Reading a nanobody interface, edit by edit

A phenylalanine sits just after a proline on a loop of our target, offering a binder a flat, oily ring. The target is an archaeal (DPANN group) mRNA interferase toxin of the RelE/StbE family, and the binder is a nanobody.

Target sequence: MYKIILKERALRFFSKLDKLPQKIIGKKIEKLKDNPRLGKPLTGPFSGLWSLRIEKYRCIYAINDNELIVVVIEIGHRKNIY

Starting nanobody: QVQLQESGGGLVQPGGSLRLSCAASGRINSYTPMSWFRQAPGKEREFVATADWDGRSTFYADSVQGRFTVSRDNAKNTVYLQMNSLKPEDTAVYYCAIPDSLLRRDRYDYWGQGTQVTVSS

Modelled complex:
């Protein structure tokens, strides 16, 4: 089972959310403990990172298999990705 | 917020080797990919290589595959580009770059000043 670590930018975004989106995002992220590859791997220059879609949000994360951790680097609204 | 400083450029003969370095300072996340780009005179800037956060997942442009090796030292926040079997076509200013946000696809917001590589007999 992997540990989940939220980096500063992801934690700030998560902490400012209303209760319902927090619960939804939190439940989806918790699934990464048992299935760190639940999201999609990024390709090209961002290879080595992963993206998890959560309704209108997106979570970018890294998997460290040697230490058994999932590092959530950023969470944001999908509309701001363009 | 983030400063990038390249070094290691110079003049080298075809077939030669150079090693570039890019030191990052300021507020950087050790999980952010660090990438190399290059721009030859009169041409558009093109992607060269990326090292992921632990240096094990790397990605190269086809034109440099097998000749260039990107690596990374997270303790120093430094990315390296080992360039072997250099050709005149590799002549360019080489830049390192990192994104501000990983939510934006293929967008790099921080760039170094560049280091000149010249491959000529």

Numbering runs sequentially along each chain, without an antibody scheme. Every structure and verdict here is a computer model's estimate, and none comes from an experiment.

That phenylalanine is target F46. The nanobody covers its loop and the neighbouring strands, which carry target I60, A62, V71, I73 and E74. Edits are always in the binder, and each candidate is compared with the parent, the best design so far.

Binder N29 grazes target I73, D52 rests on target G48, and R104 brushes target F46 and N80. Would N29V, D52Q and R104V strengthen the grip?

Prediction: no, binding stays roughly where it was. Q52 hydrogen-bonds to the backbone of target P45, F46 and S47, while V29 makes no lasting contact and V104 stays peripheral. The new bonds may only repay the cost of taking polar groups out of water.

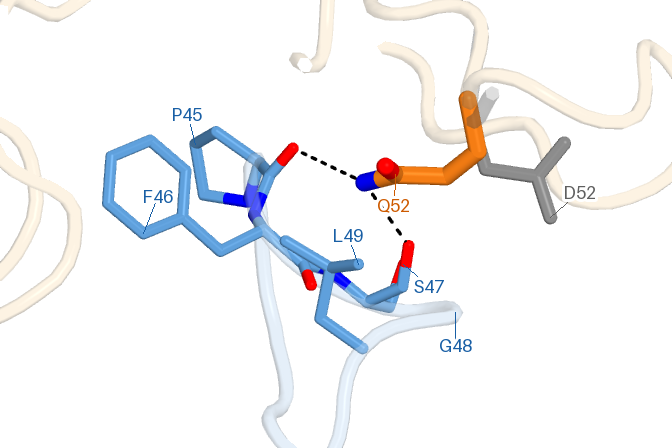
D52Q beside target P45 to L49, with the old side chain gray, the new one orange and target residues blue. Each close-up shows one of several predicted models, with close polar atoms joined by dashes; the text follows the consensus of the predictions, so the two can differ.

Binder T50 lies against target P45, W53 covers target A62 and N64, and S101 hydrogen-bonds to target E74. What is the likely effect of T50R, W53L and S101Y?

Prediction: a large loss, with no reliable placement of the binder. Arginine and tyrosine may crowd their sites, and leucine offers less surface than tryptophan, but we cannot separate these effects.

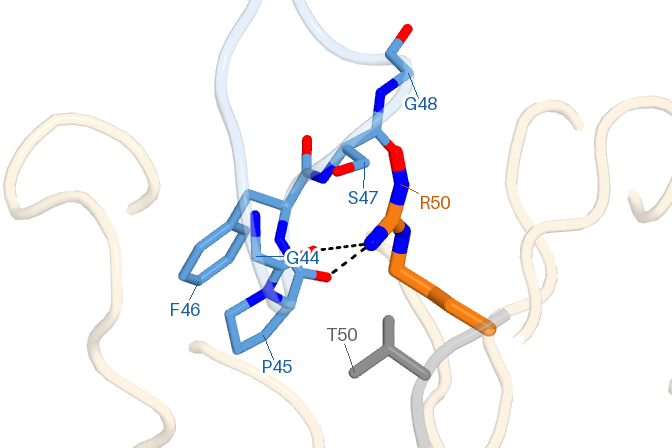
T50R beside target G44 to G48.

Binder P33 touches target F46 and L49, and W53 lies over target A62 and N64. Would swapping in P33K and W53F be an upgrade?

Prediction: no, a downgrade. K33 keeps proline's contacts and adds a hydrogen bond to the target S47 backbone, but F53 only skims target A62, which binder Y31 also loses. The smaller ring plausibly loosens this patch, though lysine may share the blame.

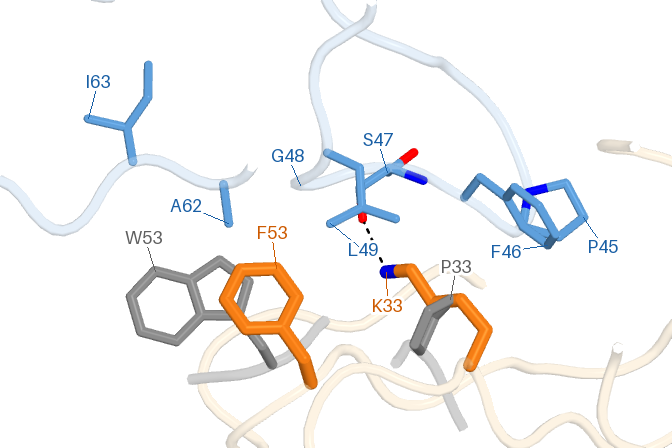
P33K and W53F near target F46, S47, L49 and A62.

Binder Y31 spans target A62, V71 and I73, while L103 leans on target R58, I60 and E74. Are Y31T and L103K harmful or helpful?

Prediction: very harmful, leaving no trustworthy pose. Threonine shortens a side chain on a hydrophobic patch, and lysine brings positive charge near target R58. Either could be costly.

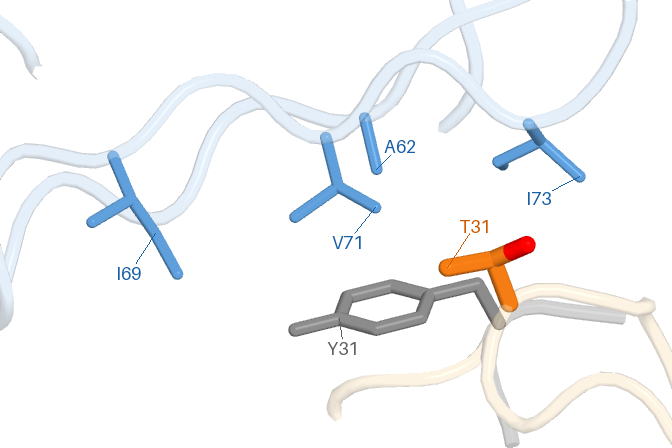
Y31T laid onto the parent's pose, near target A62, V71 and I73.

Besides Y31 on that patch and S101 on target E74, the binder has Y108 against target F46. Could you say whether Y31P, S101E and Y108R are favourable?

Prediction: no, strongly unfavourable, and the binder finds no convincing position. Two aromatic rings disappear and a glutamate replaces the partner of target E74, so lost packing and charge repulsion are both suspects.

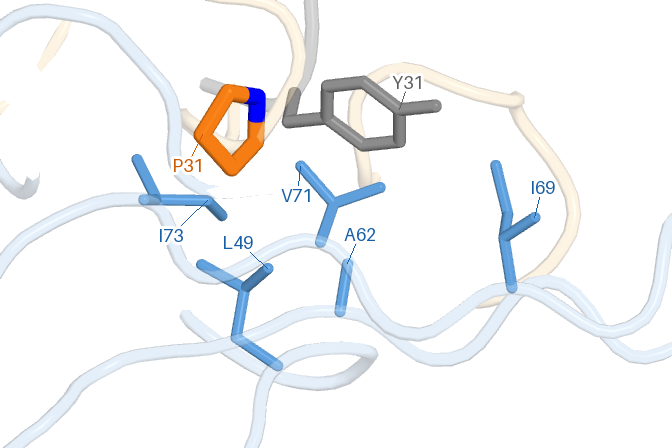
Y31P laid onto the parent's pose, near target L49, A62, V71 and I73.

Binder D52 still meets target G48, and S101 bonds to target E74. What happens if we go with D52N and S101G?

Prediction: binding is roughly unchanged. N52 hydrogen-bonds to the backbone of target F46 and S47, and binder W53 to that of target G48. G101 only brushes target R9 and E74, so gains and losses may cancel.

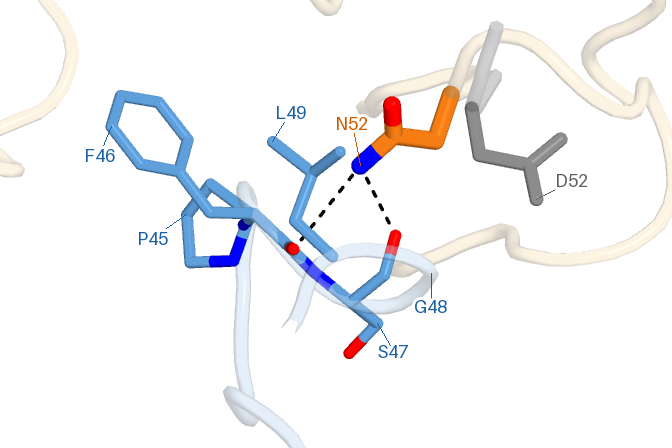
D52N beside target P45 to L49.

Would D52S alone, replacing the aspartate against target G48, strengthen the grip?

Prediction: yes, it strengthens binding, and this candidate becomes the parent. S52 itself hardly meets target S47. Binder W53 gains the target G48 backbone bond and trades target N64 for L49, which binder P33 releases, while binder R105 reaches target F46. Perhaps a small, uncharged residue lets its neighbours settle. The G48 bond also appeared in the previous candidate, so it may not be the whole explanation.

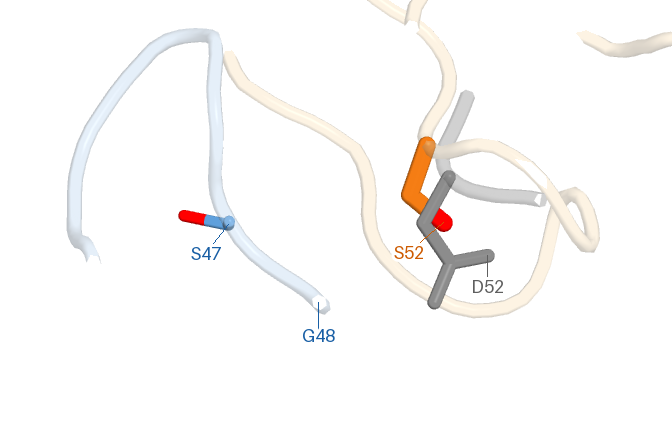
D52S beside target S47 and G48.

Binder L102 nestles among target F46, L49, I60 and I73, its backbone bonded to target E74. Binder R107 has no persistent contact. What is the likely effect of L102M and R107M?

Prediction: a gain, and both edits carry forward. M102 keeps those contacts except I73, and M107 grazes target F46. Binder T50 now bonds to the target P45 backbone, D106 touches that proline, and W53 shifts from target L49 back to N64. Flexible, nonpolar methionines may help CDR3 seat itself, though neither earns individual credit.

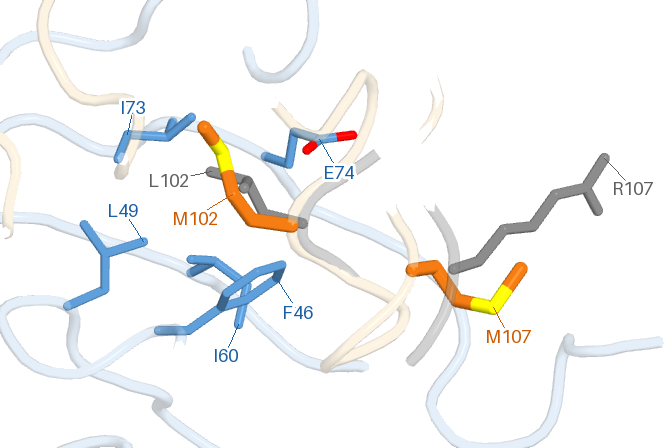
L102M and R107M with target F46, L49, I60, I73 and E74.

Binder Y31 covers target A62, V71 and I73, S101 bonds to target E74, and Y108 meets target F46. Would Y31E, S101L and Y108W be an upgrade?

Prediction: no, a severe downgrade, with no dependable binding arrangement. A charge on the hydrophobic patch is one plausible cause, but leucine also removes a hydrogen-bonding group and tryptophan adds bulk.

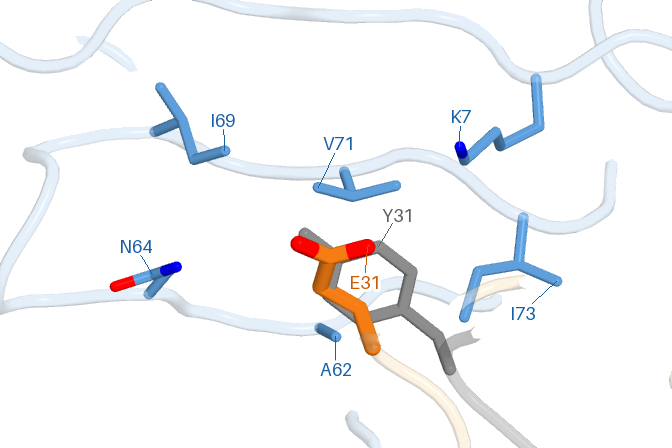
Y31E near target A62, N64, V71 and I73.

Binder L103 contacts target I60, E74 and I75, with a backbone hydrogen bond to target R58. Is L103M harmful or helpful?

Prediction: neither, so the parent stays. M103 lies along target R58, I60, E74, G76 and I81, while binder M102 slips off target F46. This site seems to accept either nonpolar chain.

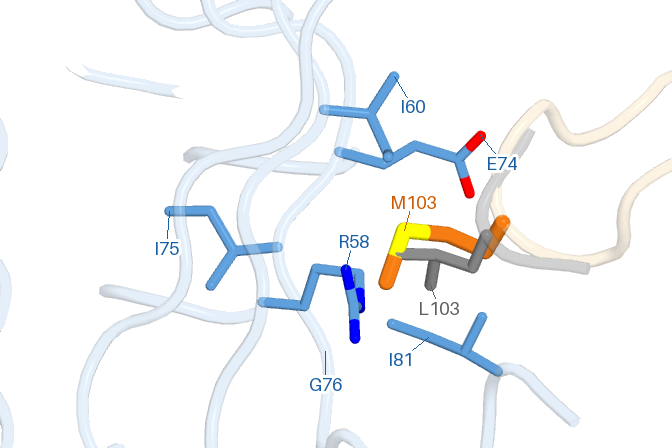
L103M among target R58, I60, E74, G76 and I81.

Binder S30 grazes target K7, T50 touches target P45 and bonds to its backbone, and S57 rests on target S47. Are S30R, T50S and S57L favourable?

Prediction: yes, favourable, and all three enter the parent. R30 forms a salt bridge with target E67, S50 and L57 keep their predecessors' contacts, and binder M102 loses target F46. The new charge pair is an appealing explanation, but it is not tested alone.

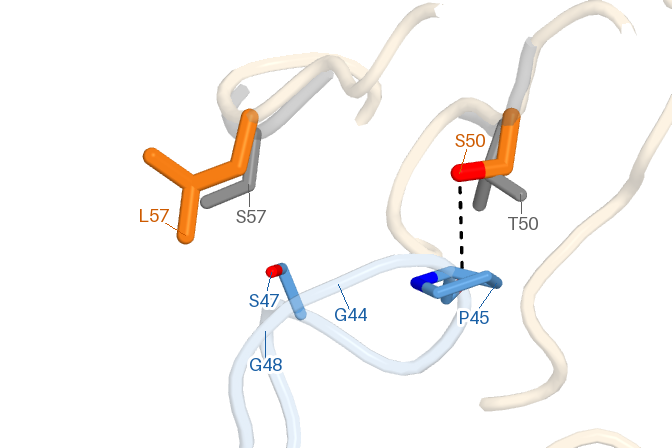
T50S and S57L beside target G44, P45, S47 and G48.

Binder M102 now touches target L49 and I60 and keeps its backbone bond to target E74. What happens with M102V?

Prediction: binding gets weaker. V102 holds the bond and I60 but exchanges L49 for F46, and binder L103 loses its hydrogen bond to target R58 while still touching it. Valine is probably too short for a space that accommodates leucine or methionine.

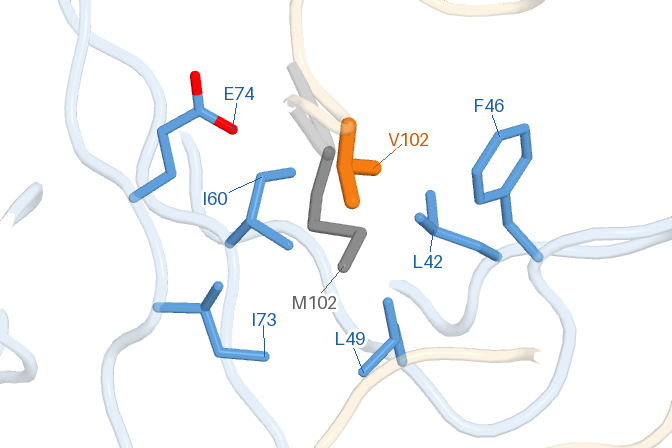
M102V among target F46, L49, I60 and E74.

Binder M107 only brushes target F46. Would M107V strengthen the grip?

Prediction: no, it weakens the grip greatly. V107 has no stable contact, the R30 salt bridge goes, and binder F47 and the S50 hydrogen bond let go of target P45, despite new contacts elsewhere. Losing so light a touch hardly explains this; branching close to the backbone may reshape CDR3.

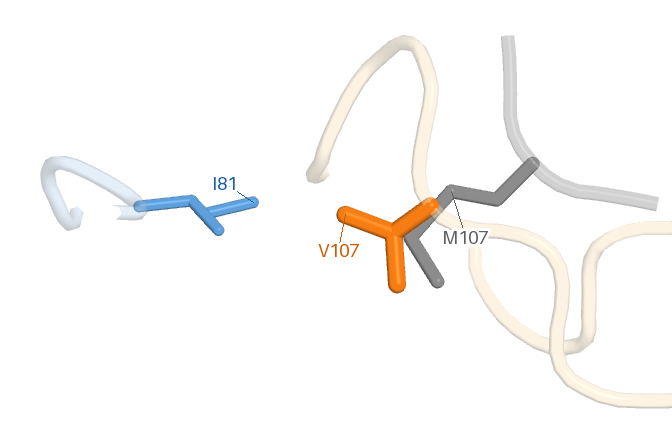
M107V with target I81.

Binder R30 pairs with target E67, and L103 sits by target R58, I60, E74 and I75. What is the likely effect of R30H and L103R?

Prediction: a large loss. H30 holds no partner, and R103 leaves leucine's contacts, joining binder M102 in backbone bonds to target Y82. Histidine is shorter and mostly uncharged, and arginine may be repelled by target R58, so both could contribute.

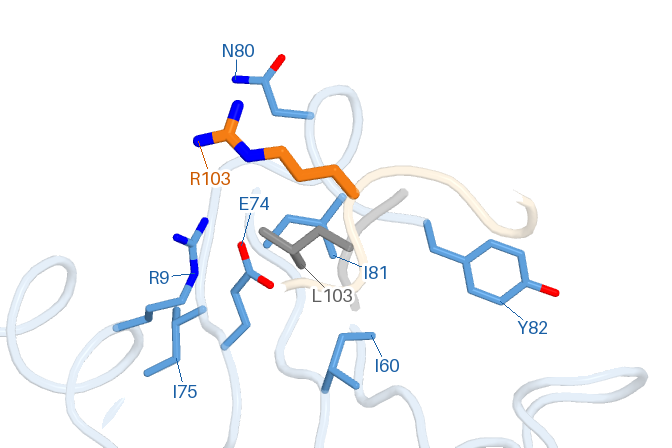
L103R near target I60, E74, I75 and Y82.

In this parent, binder Y31 covers target A62, V71 and I73 and also hydrogen-bonds to target N64. Would Y31T by itself be an upgrade?

Prediction: no, a steep downgrade, with no credible pose. Here one edit suffices, probably because threonine cannot span the patch. That also means the earlier pairing with L103K tells us little about lysine.

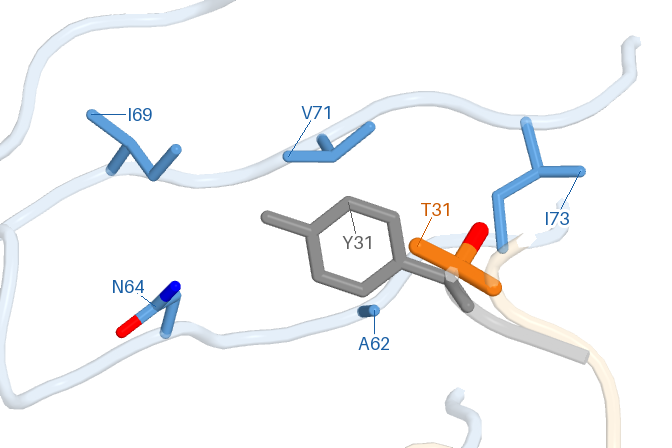
Y31T laid onto the parent's pose, near target A62, N64, V71 and I73.

Binder N29 skims target K7 and I73, close to where Y31 meets the patch and target N64. Are N29L and Y31F harmful or helpful?

Prediction: harmful. F31 preserves the hydrophobic contacts but cannot bond to target N64, and L29 finds no regular partner. The ring seems enough to keep the binder docked; the missing hydroxyl may explain the loss, though L29 could contribute.

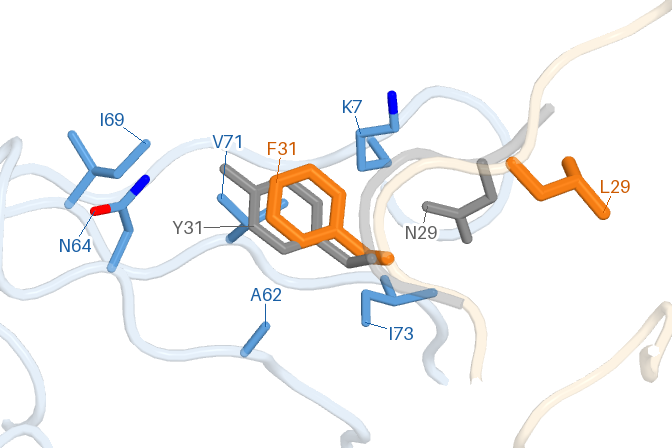
Y31F and N29L near target K7, A62, N64, V71 and I73.

Binder R104 lightly touches target F46 and I81, and Y108 lies against target F46. Are R104K and Y108I favourable?

Prediction: no, strongly unfavourable. K104 stays peripheral and I108 moves to target P45. Binder P33 and F37 also gain that proline, but S50 loses it, and Y31 loses target I73. Since valine at 104 appeared in a neutral candidate, the lost aromatic ring is the likelier cause.

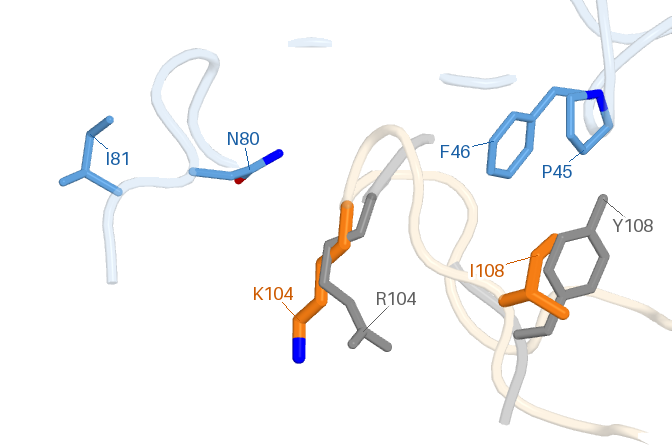
Y108I and R104K near target P45, F46, N80 and I81.

What happens if Y31E alone replaces the tyrosine on target A62, V71, I73 and N64?

Prediction: binding gets much weaker, and no pose can be trusted. Glutamate can form hydrogen bonds, but it lacks the ring, and burying its charge against nonpolar side chains is probably expensive.

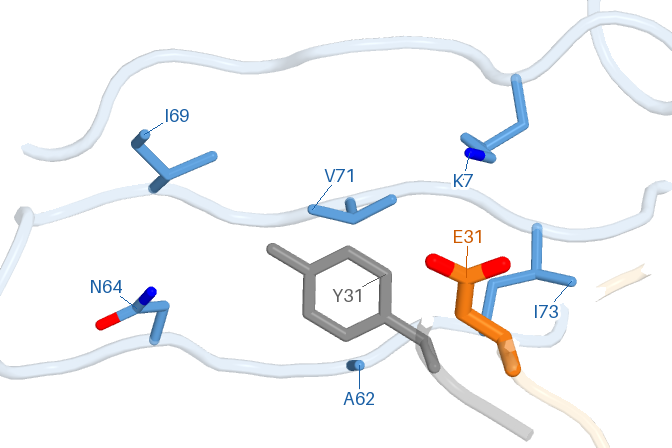
Y31E near target A62, N64, V71 and I73.

Binder S50 touches target P45 and bonds to its backbone, while S52 grazes target S47 and G48. Would S50A and S52K strengthen the grip?

Prediction: no, they weaken it greatly. A50 keeps the touch but loses the bond. K52 hydrogen-bonds to target S47, yet binder L57 loses that residue, W53 loses target N64, and the R30 salt bridge breaks. CDR3 gains some packing, but the missing hydroxyl or the long, charged lysine may unseat CDR2.

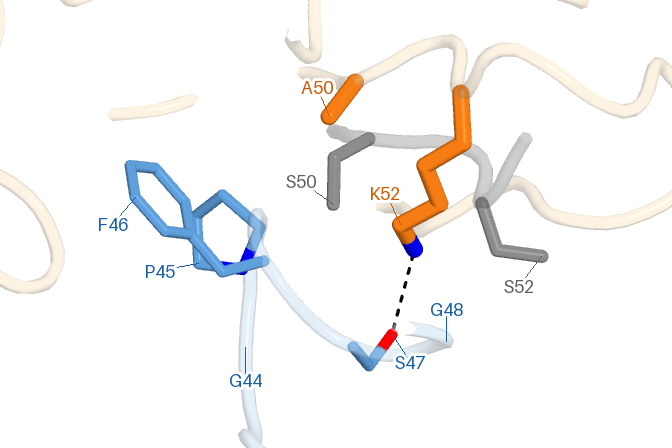
S52K and S50A beside target G44 to G48.

The best design therefore carries S30R, T50S, D52S, S57L, L102M and R107M. It is predicted to bind far better than the start, with a confidently modelled interface.

Final nanobody: QVQLQESGGGLVQPGGSLRLSCAASGRINRYTPMSWFRQAPGKEREFVASASWDGRLTFYADSVQGRFTVSRDNAKNTVYLQMNSLKPEDTAVYYCAIPDSMLRRDMYDYWGQGTQVTVSS

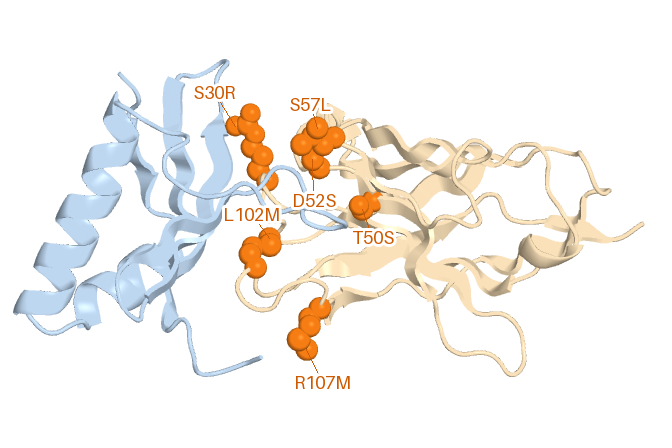
The whole final complex, with the target pale blue, the binder pale orange and side chains that differ from the start as orange spheres.

What does this target want? The predictions favour tyrosine at binder position 31, its ring over target A62, V71 and I73 and its hydroxyl at target N64. Around target P45 and F46, they favour rings at binder 33, 47, 59, 99 and 108, with a small hydroxyl at 50. They support serine at 52, tryptophan at 53, leucine or methionine at 102 and 103 near target I60, and methionine at 107. Polar contacts complete the model: binder R27, R30 and D100 pair with target E8, E67 and R9 respectively, and binder S101 bonds to target E74.

The predictions argue against threonine or glutamate at 31 and valine at 102 or 107. On the less certain evidence of combined edits, they also discourage losing the ring at 108, shrinking 53, or putting long positive side chains at 50, 52 or 103. Extra hydrogen bonds alone do not ensure a predicted gain, so check what each edit does to its neighbours.